User: The target is a putative pterin-4-alpha-carbinolamine dehydratase from bacteria: MEKHSAEKALMLMGSLNPNWRLNESATQITRRFEFADYHRTMAFVNAAAWVAHCEDHHPMMTHNYNYCEVSFWTHAIGGLSDNDFICAAKIDQVFDQQIPAEGVACAVA

The starting nanobody is: QLQLVESGGGLVQAGGSMRLSCAASRNIGVNLVGWHRQAPGKQRELVAKILLSAPDYADSVKGRFTISRDNTKNTVYLQMNSLKVEDTAVYYCAAAYNGNNWAYWGQGTQVTVSS

Folding the sequences together gives this model.
């Protein structure tokens, strides 16, 4: 598992939704997702959790009534790996498609 | 499930060029996709991978090979220039399920570089 340099991380950020933010040390990415109500917030949280389960790579998520803030980093390397960007891109798809928490199957048999 | 089909292989003279295509049965824009090759008597090796828009290359092909993707066609390409006899191999397209776990593989396409 390879830790990305700041330059590589910035290049990968260009492929994500522009609301993803890279921290100063280029070791963590974060995006805040906002919703009209708690029901929609929790539907997103559950769908995001399913993505994390399928990828076997888990974010920090902080949520309340109308938002969820999602942060990715790879603890074992103290920074960002391919997995962080893969998961972030899949979370972007969840948000853009407004996928419900149920009915999404993992790609593994 | 995800199915991958390679095309574009064949016979080419050393110094020539060839473009391989990997067509996916579903959107793979968020998957890590890679081209691997296996020469006779050797272990399969990764030659190029692409994550979102960021490519990475094995040292043996840097500057000669270019990996790219067209998400509107669910297709990943490998442009191979300045081909050498040592590039002769079966080339496989693969996509990762989680992280770098290459869970999905195509059938392979033969590339033969003659001197």
């Amino acid at each position: 598992m390879e830790k990305h340099s700041a330059e590589k991380a910035l290049m990968l950020m260009g492929s994500l939704n522009p609301n993803w933010r890279l921290n100063e040390s280029a070791t963590q990415i974060t995006r805040r997702f906002e919703f009209a109500d708690y029901h929609r917030t929790m539907a997103f949280v559950n769908a995001a959790a399913w993505v994390a389960h399928c990828e076997d790579h888990h974010p920090m998520m902080t949520h309340n009534y109308n938002y969820c803030e999602v942060s990715f980093w790879t603890h074992a390397i103290g920074g960002l790996s391919d997995n962080d960007f893969i998961c972030a891109a899949k979370i972007d798809q969840v948000f853009d498609q407004q996928i419900p928490a149920e009915g999404v199957a993992c790609a593994v048999a | 499930q995800l199915q991958l089909v390679e095309s574009g292989g064949g016979l080419v003279q050393a110094g020539g060029s060839m473009r391989l295509s990997c067509a996916a049965s579903r959107n793979i824009g968020v998957n890590l996709v890679g081209w691997h090759r296996q020469a006779p008597g050797k272990q399969r090796e990764l030659v190029a991978k692409i994550l979102l828009s960021a490519p990475d290359y094995a040292d043996s092909v840097k500057g000669r090979f270019t990996i790219s993707r067209d998400n509107t066609k669910n297709t990943v390409y490998l442009q191979m220039n300045s081909l050498k006899v040592e590039d002769t191999a079966v080339y496989y397209c693969a996509a990762a399920y989680n992280g770098n776990n290459w869970a999905y593989w195509g059938q392979g396409t033969q590339v033969t570089v003659s001197s």

Where do they meet?

Expert: At a mostly helical site. Numbering each chain sequentially, CDR1 lies against target A89, K90 and Q93, CDR2 spans K8, M11, L12, S15, D82 and I86, and CDR3 reaches E55, N83, A107 and V108. All structures and binding changes here are computed predictions, not laboratory measurements.

User: What about V to I at position 30 with G to T at position 99?

Expert: Binder V30 rests against target A89, K90 and Q93, and G99's backbone hydrogen-bonds to target N83. Predicted binding is weaker, with no reliable pose. Threonine may restrict a backbone shape that glycine allows.

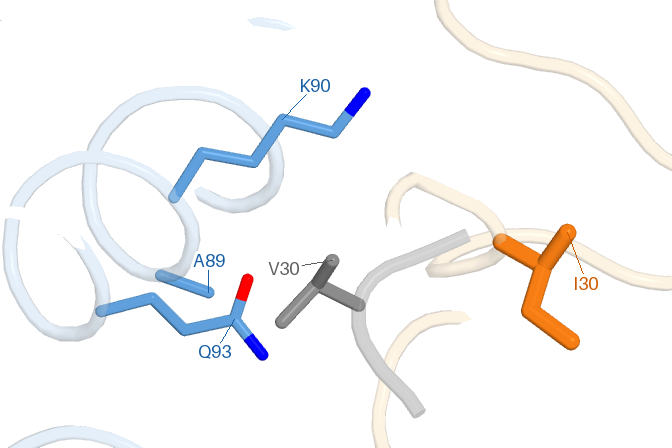
V to I at position 30 near target A89, K90 and Q93, with the old side chain gray, the new one orange and target residues blue. The close-ups each come from a single predicted structure, whose polar contacts are dashed; only those that persist from model to model count as bonds in the text.

User: And V to Q at position 30 with A to Y at position 54?

Expert: V30 covers the target's A89 patch, and A54 touches target M11 and L12. The mutant has weaker predicted binding and cannot be placed confidently. Added polarity or crowding could be responsible.

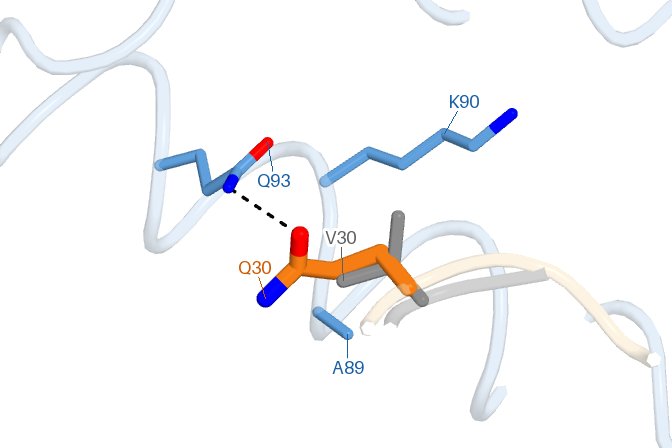
V to Q at position 30, near target A89, K90 and Q93.

User: V to I at position 30 with D to P at position 56?

Expert: V30 sits on that same patch, while D56 forms a salt bridge with target K8. Predicted binding comes out weaker. The pose is uncertain, but proline cannot preserve the charge pair.

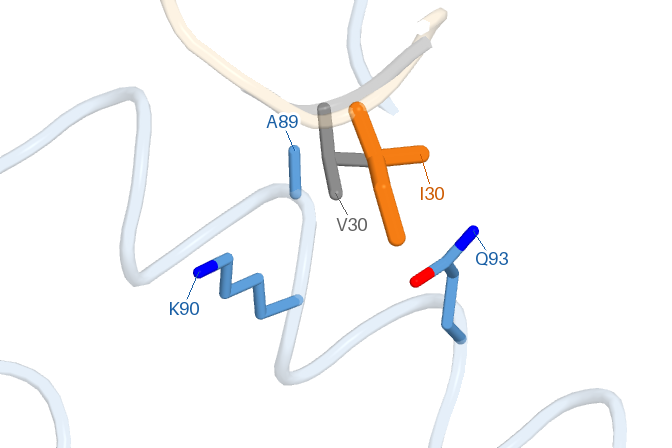
V to I at position 30, beside target A89, K90 and Q93.

User: L to V at position 52 with A to S at position 54?

Expert: L52 contacts target S15, and A54 target M11 and L12. Binding is predicted to be weaker, without a dependable pose. Both mutations reduce hydrophobic character, which this helix may need.

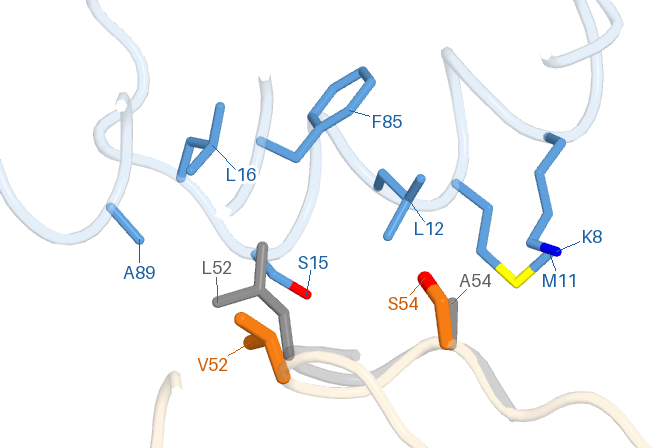
L to V at position 52 and A to S at position 54, near target M11, L12 and S15.

User: V to F at position 30 with L to I at position 32?

Expert: V30 meets target A89, K90 and Q93, while L32 grazes target D82 and I86. Predicted binding is stronger, making this the best design so far. F30 keeps valine's partners, I32 settles against target D82, and L52 gains target F85. Binder K49 loses its salt bridge to target D82, and N98 its packing against target E55. The ring may cover the patch more fully, though either mutation could explain the gain.

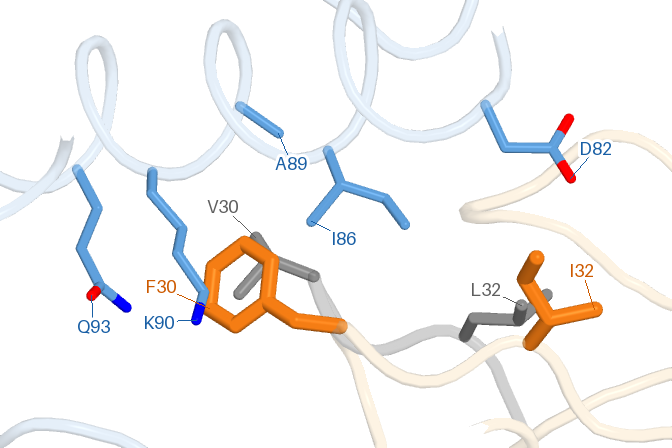
V to F at position 30 and L to I at position 32, near target D82, I86, A89, K90 and Q93.

User: From there, F to E at position 30 with A to R at position 54?

Expert: F30 covers the target's A89 patch, and A54 target M11 and L12. Predicted binding is far weaker, and no clear pose emerges. Both mutations put charge where nonpolar packing was, which is probably costly.

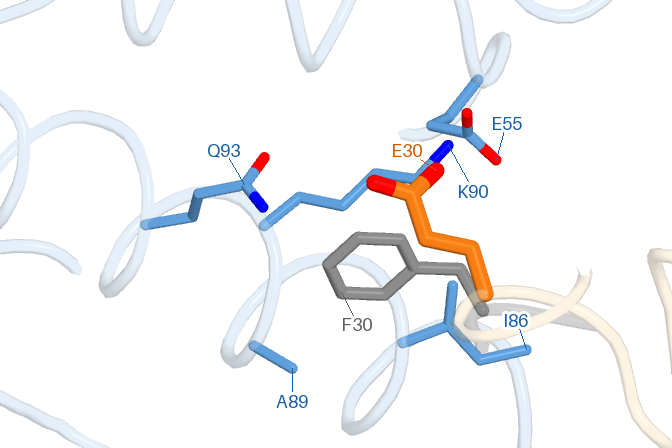
F to E at position 30, near target A89, K90 and Q93.

User: F to E at position 30 with N to R at position 100?

Expert: F30 has those same contacts, while N100 only brushes target D82. Again predicted binding is far weaker, with no trustworthy pose. The shared glutamate is the likelier cause, despite target K90 nearby.

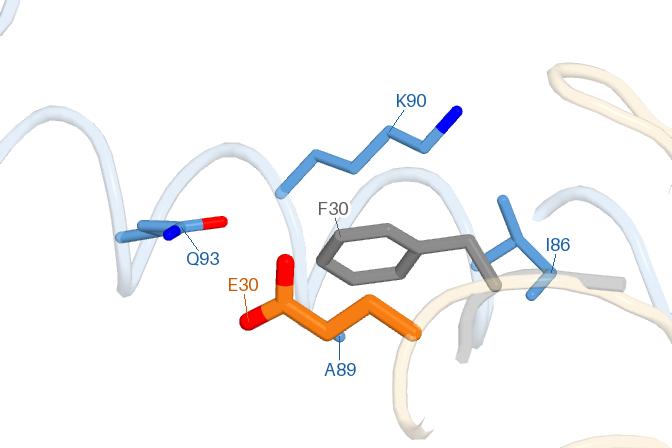
F to E at position 30, with target I86, A89, K90 and Q93.

User: L to Q at position 51 alone?

Expert: L51 nestles against target L12, D82 and I86. This single mutation makes predicted binding far weaker and leaves the pose unresolved. A polar amide probably fits poorly between leucine and isoleucine.

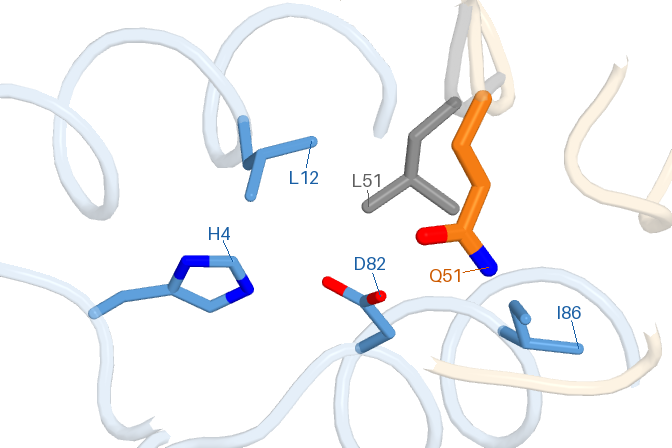
L to Q at position 51, near target L12, D82 and I86.

User: I to P at position 32 with L to I at position 52?

Expert: I32 touches target D82, and L52 target S15, F85 and A89. The prediction is weaker binding. P32 contacts target I86 instead, I52 keeps leucine's partners, and K49 regains its salt bridge. However, binder A54 loses its packing and S53 its backbone hydrogen bond to target S15, suggesting CDR2 sits less snugly.

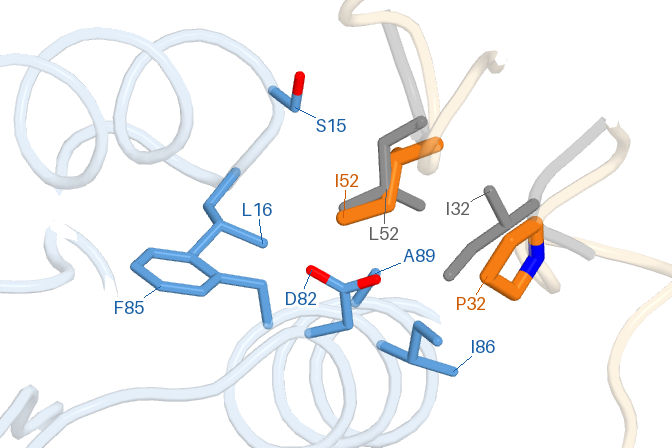
I to P at position 32 and L to I at position 52, near target S15, D82, F85 and I86.

User: L to F at position 51 with Y to S at position 97?

Expert: L51 contacts target L12, D82 and I86, while Y97 now skims target A107. Predicted binding is far weaker, with no convincing placement. Phenylalanine may be too bulky here, though losing tyrosine could also matter.

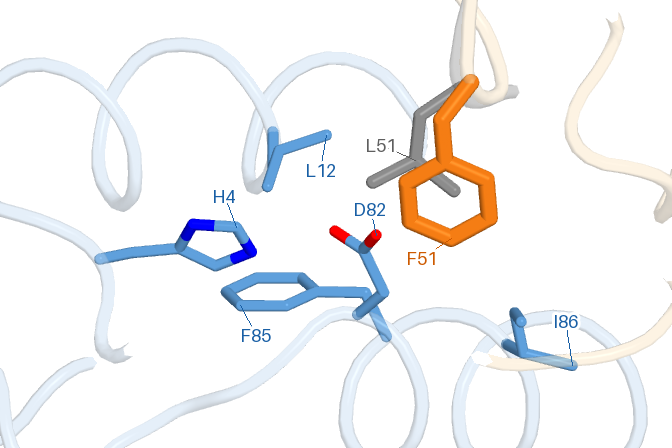
L to F at position 51, near target L12, D82 and I86.

User: F to Y at position 30 with I to Y at position 32?

Expert: F30 lies on the target's A89 patch, and I32 on target D82. Far weaker binding is predicted. Without a reliable pose, a buried hydroxyl at 30 or crowding at 32 remains a guess.

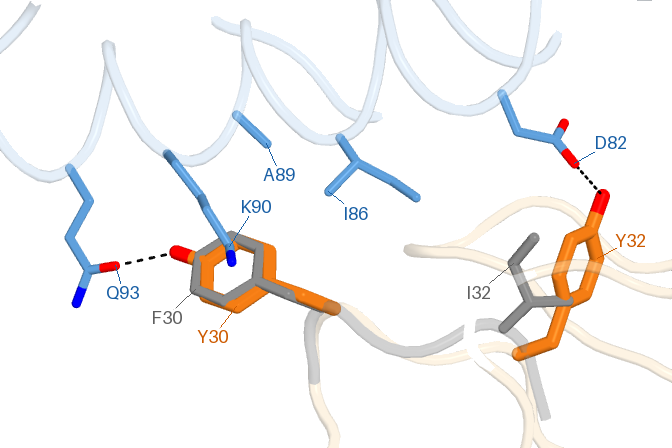
F to Y at position 30 and I to Y at position 32, near target D82, I86 and K90.

User: P to T at position 55 with Y to E at position 97?

Expert: P55 lightly touches target M11, and Y97 target A107. Predicted binding is weaker. T55 grazes target K8, and E97 target A107 and V108. These marginal contacts don't explain the decline.

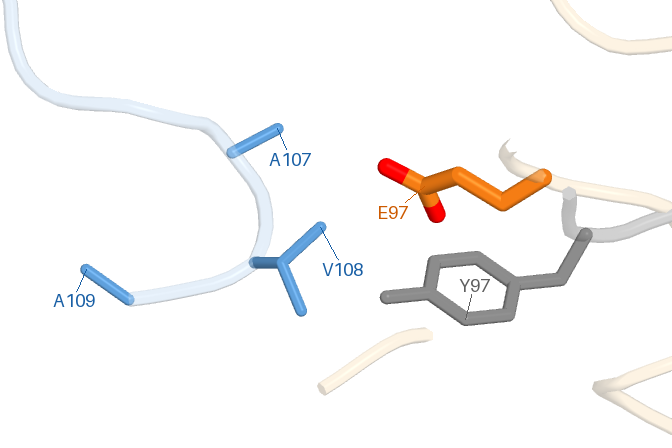
Y to E at position 97, near target A107, V108 and A109.

User: F to W at position 30 with L to F at position 52?

Expert: F30 meets target A89, K90 and Q93, and L52 target S15, F85 and A89. This pair gives weaker predicted binding. Both rings keep those partners, F52 adds target L12, and K49's salt bridge returns, but binder S53 loses both hydrogen bonds to target S15. The extra bulk may displace it.

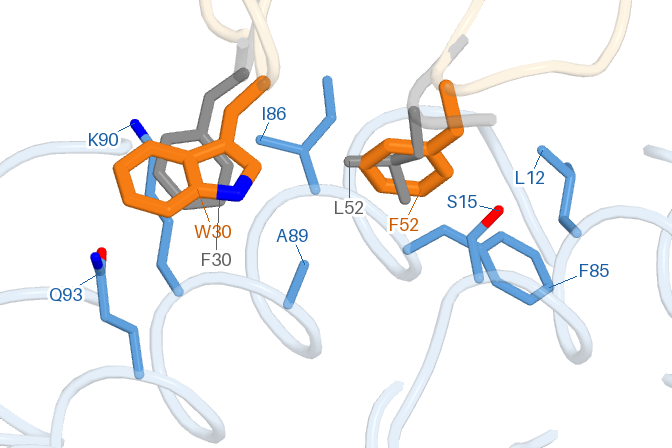
F to W at position 30 and L to F at position 52, near target L12, S15, F85 and K90.

User: N to K at position 98?

Expert: N98 makes only faint contact with target E55. Predicted binding is stronger, so this becomes the best design so far. K98 forms a salt bridge with target E55, hydrogen-bonds to its backbone and leans on target N83, while I32 loses its packing against target D82. The longer, positive side chain likely helps by reaching the acid.

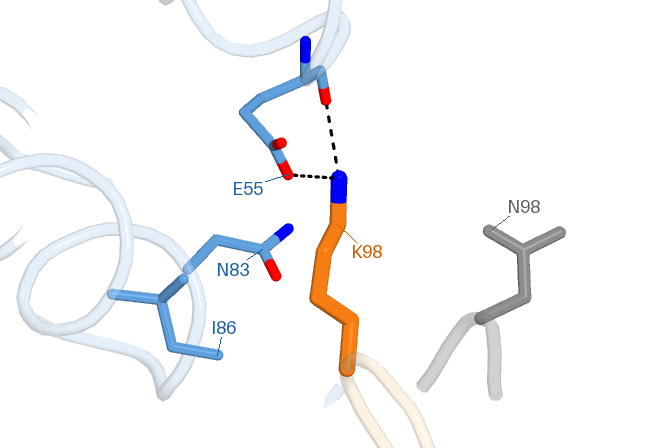
N to K at position 98, near target E55, N83 and I86.

User: F to L at position 30 with K to N at position 98?

Expert: F30 covers target A89, K90 and Q93, and K98 engages target E55 and N83. Predicted binding turns weaker, and the pose shifts. L30 misses target Q93, and N98 merely rests against target E55. Binder I32 and K49 gain contacts, while S53, A54 and P55 lose some. Undoing the lysine probably contributes, leaving leucine's effect unclear.

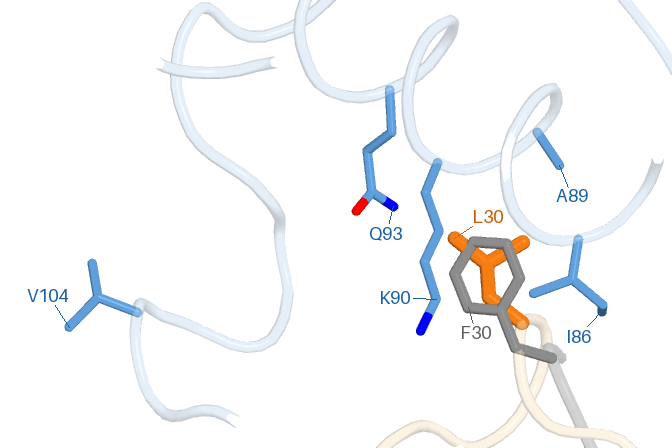
F to L at position 30, near target A89, K90 and Q93.

User: L to V at position 51 with S to T at position 53?

Expert: L51 touches target L12, D82 and I86, and S53 hydrogen-bonds to target S15. Predicted binding is stronger, and both mutations are kept. V51 and T53 preserve those contacts, I32 gains target D82 and I86, and K49 again pairs with target D82. Hydrogen bonds disappear from P55's backbone to target K8 and from Y97 to target E55 and K90. The smaller valine may let its neighbours approach, but its effect is not separated from threonine's.

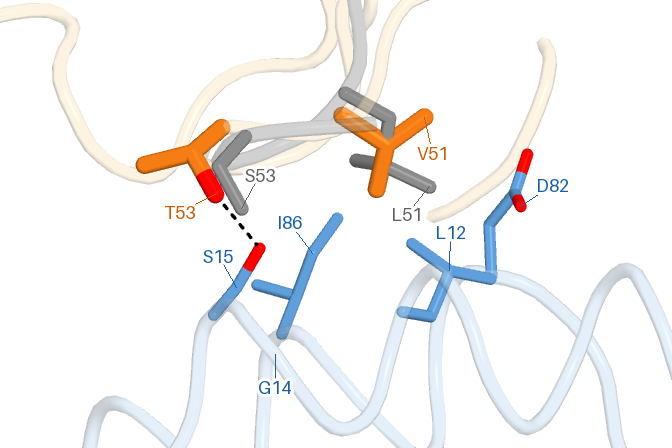
L to V at position 51 and S to T at position 53, near target L12, S15, D82 and I86.

User: Which design is best overall, and what does this target want?

Expert: The best carries F30, I32, V51, T53 and K98: QLQLVESGGGLVQAGGSMRLSCAASRNIGFNIVGWHRQAPGKQRELVAKIVLTAPDYADSVKGRFTISRDNTKNTVYLQMNSLKVEDTAVYYCAAAYKGNNWAYWGQGTQVTVSS

Its predicted binding is far stronger than the starting design's, with moderate confidence in the modelled interface.

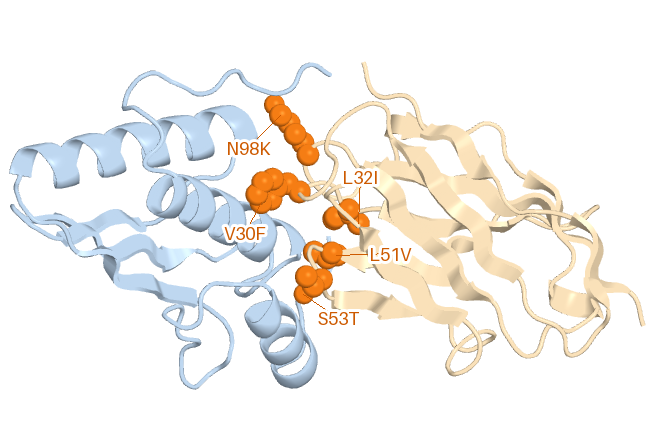
The final complex, with the target pale blue, the binder pale orange and the mutated side chains as orange spheres.

The predictions favor nonpolar side chains of fitting size: phenylalanine at 30 against target A89, K90 and Q93, isoleucine at 32 and valine at 51 around target D82 and I86, leucine at 52 by target F85, and alanine at 54 against target M11 and L12. Most of these preferences rest on paired mutations.

Around that core, they favor a small hydroxyl residue at 53 for target S15, with K49 and D56 pairing with target D82 and K8. Binder Y97 and Y104 meet target V108 and A109. Lysine at 98, near target E55, helps on its own, although it is not among the final model's main contacts.

They disfavor glutamate at 30 and glutamine at 51, and, less certainly, an aromatic ring at 32 or 51 and mutations that cost position 53 its hydrogen bonds.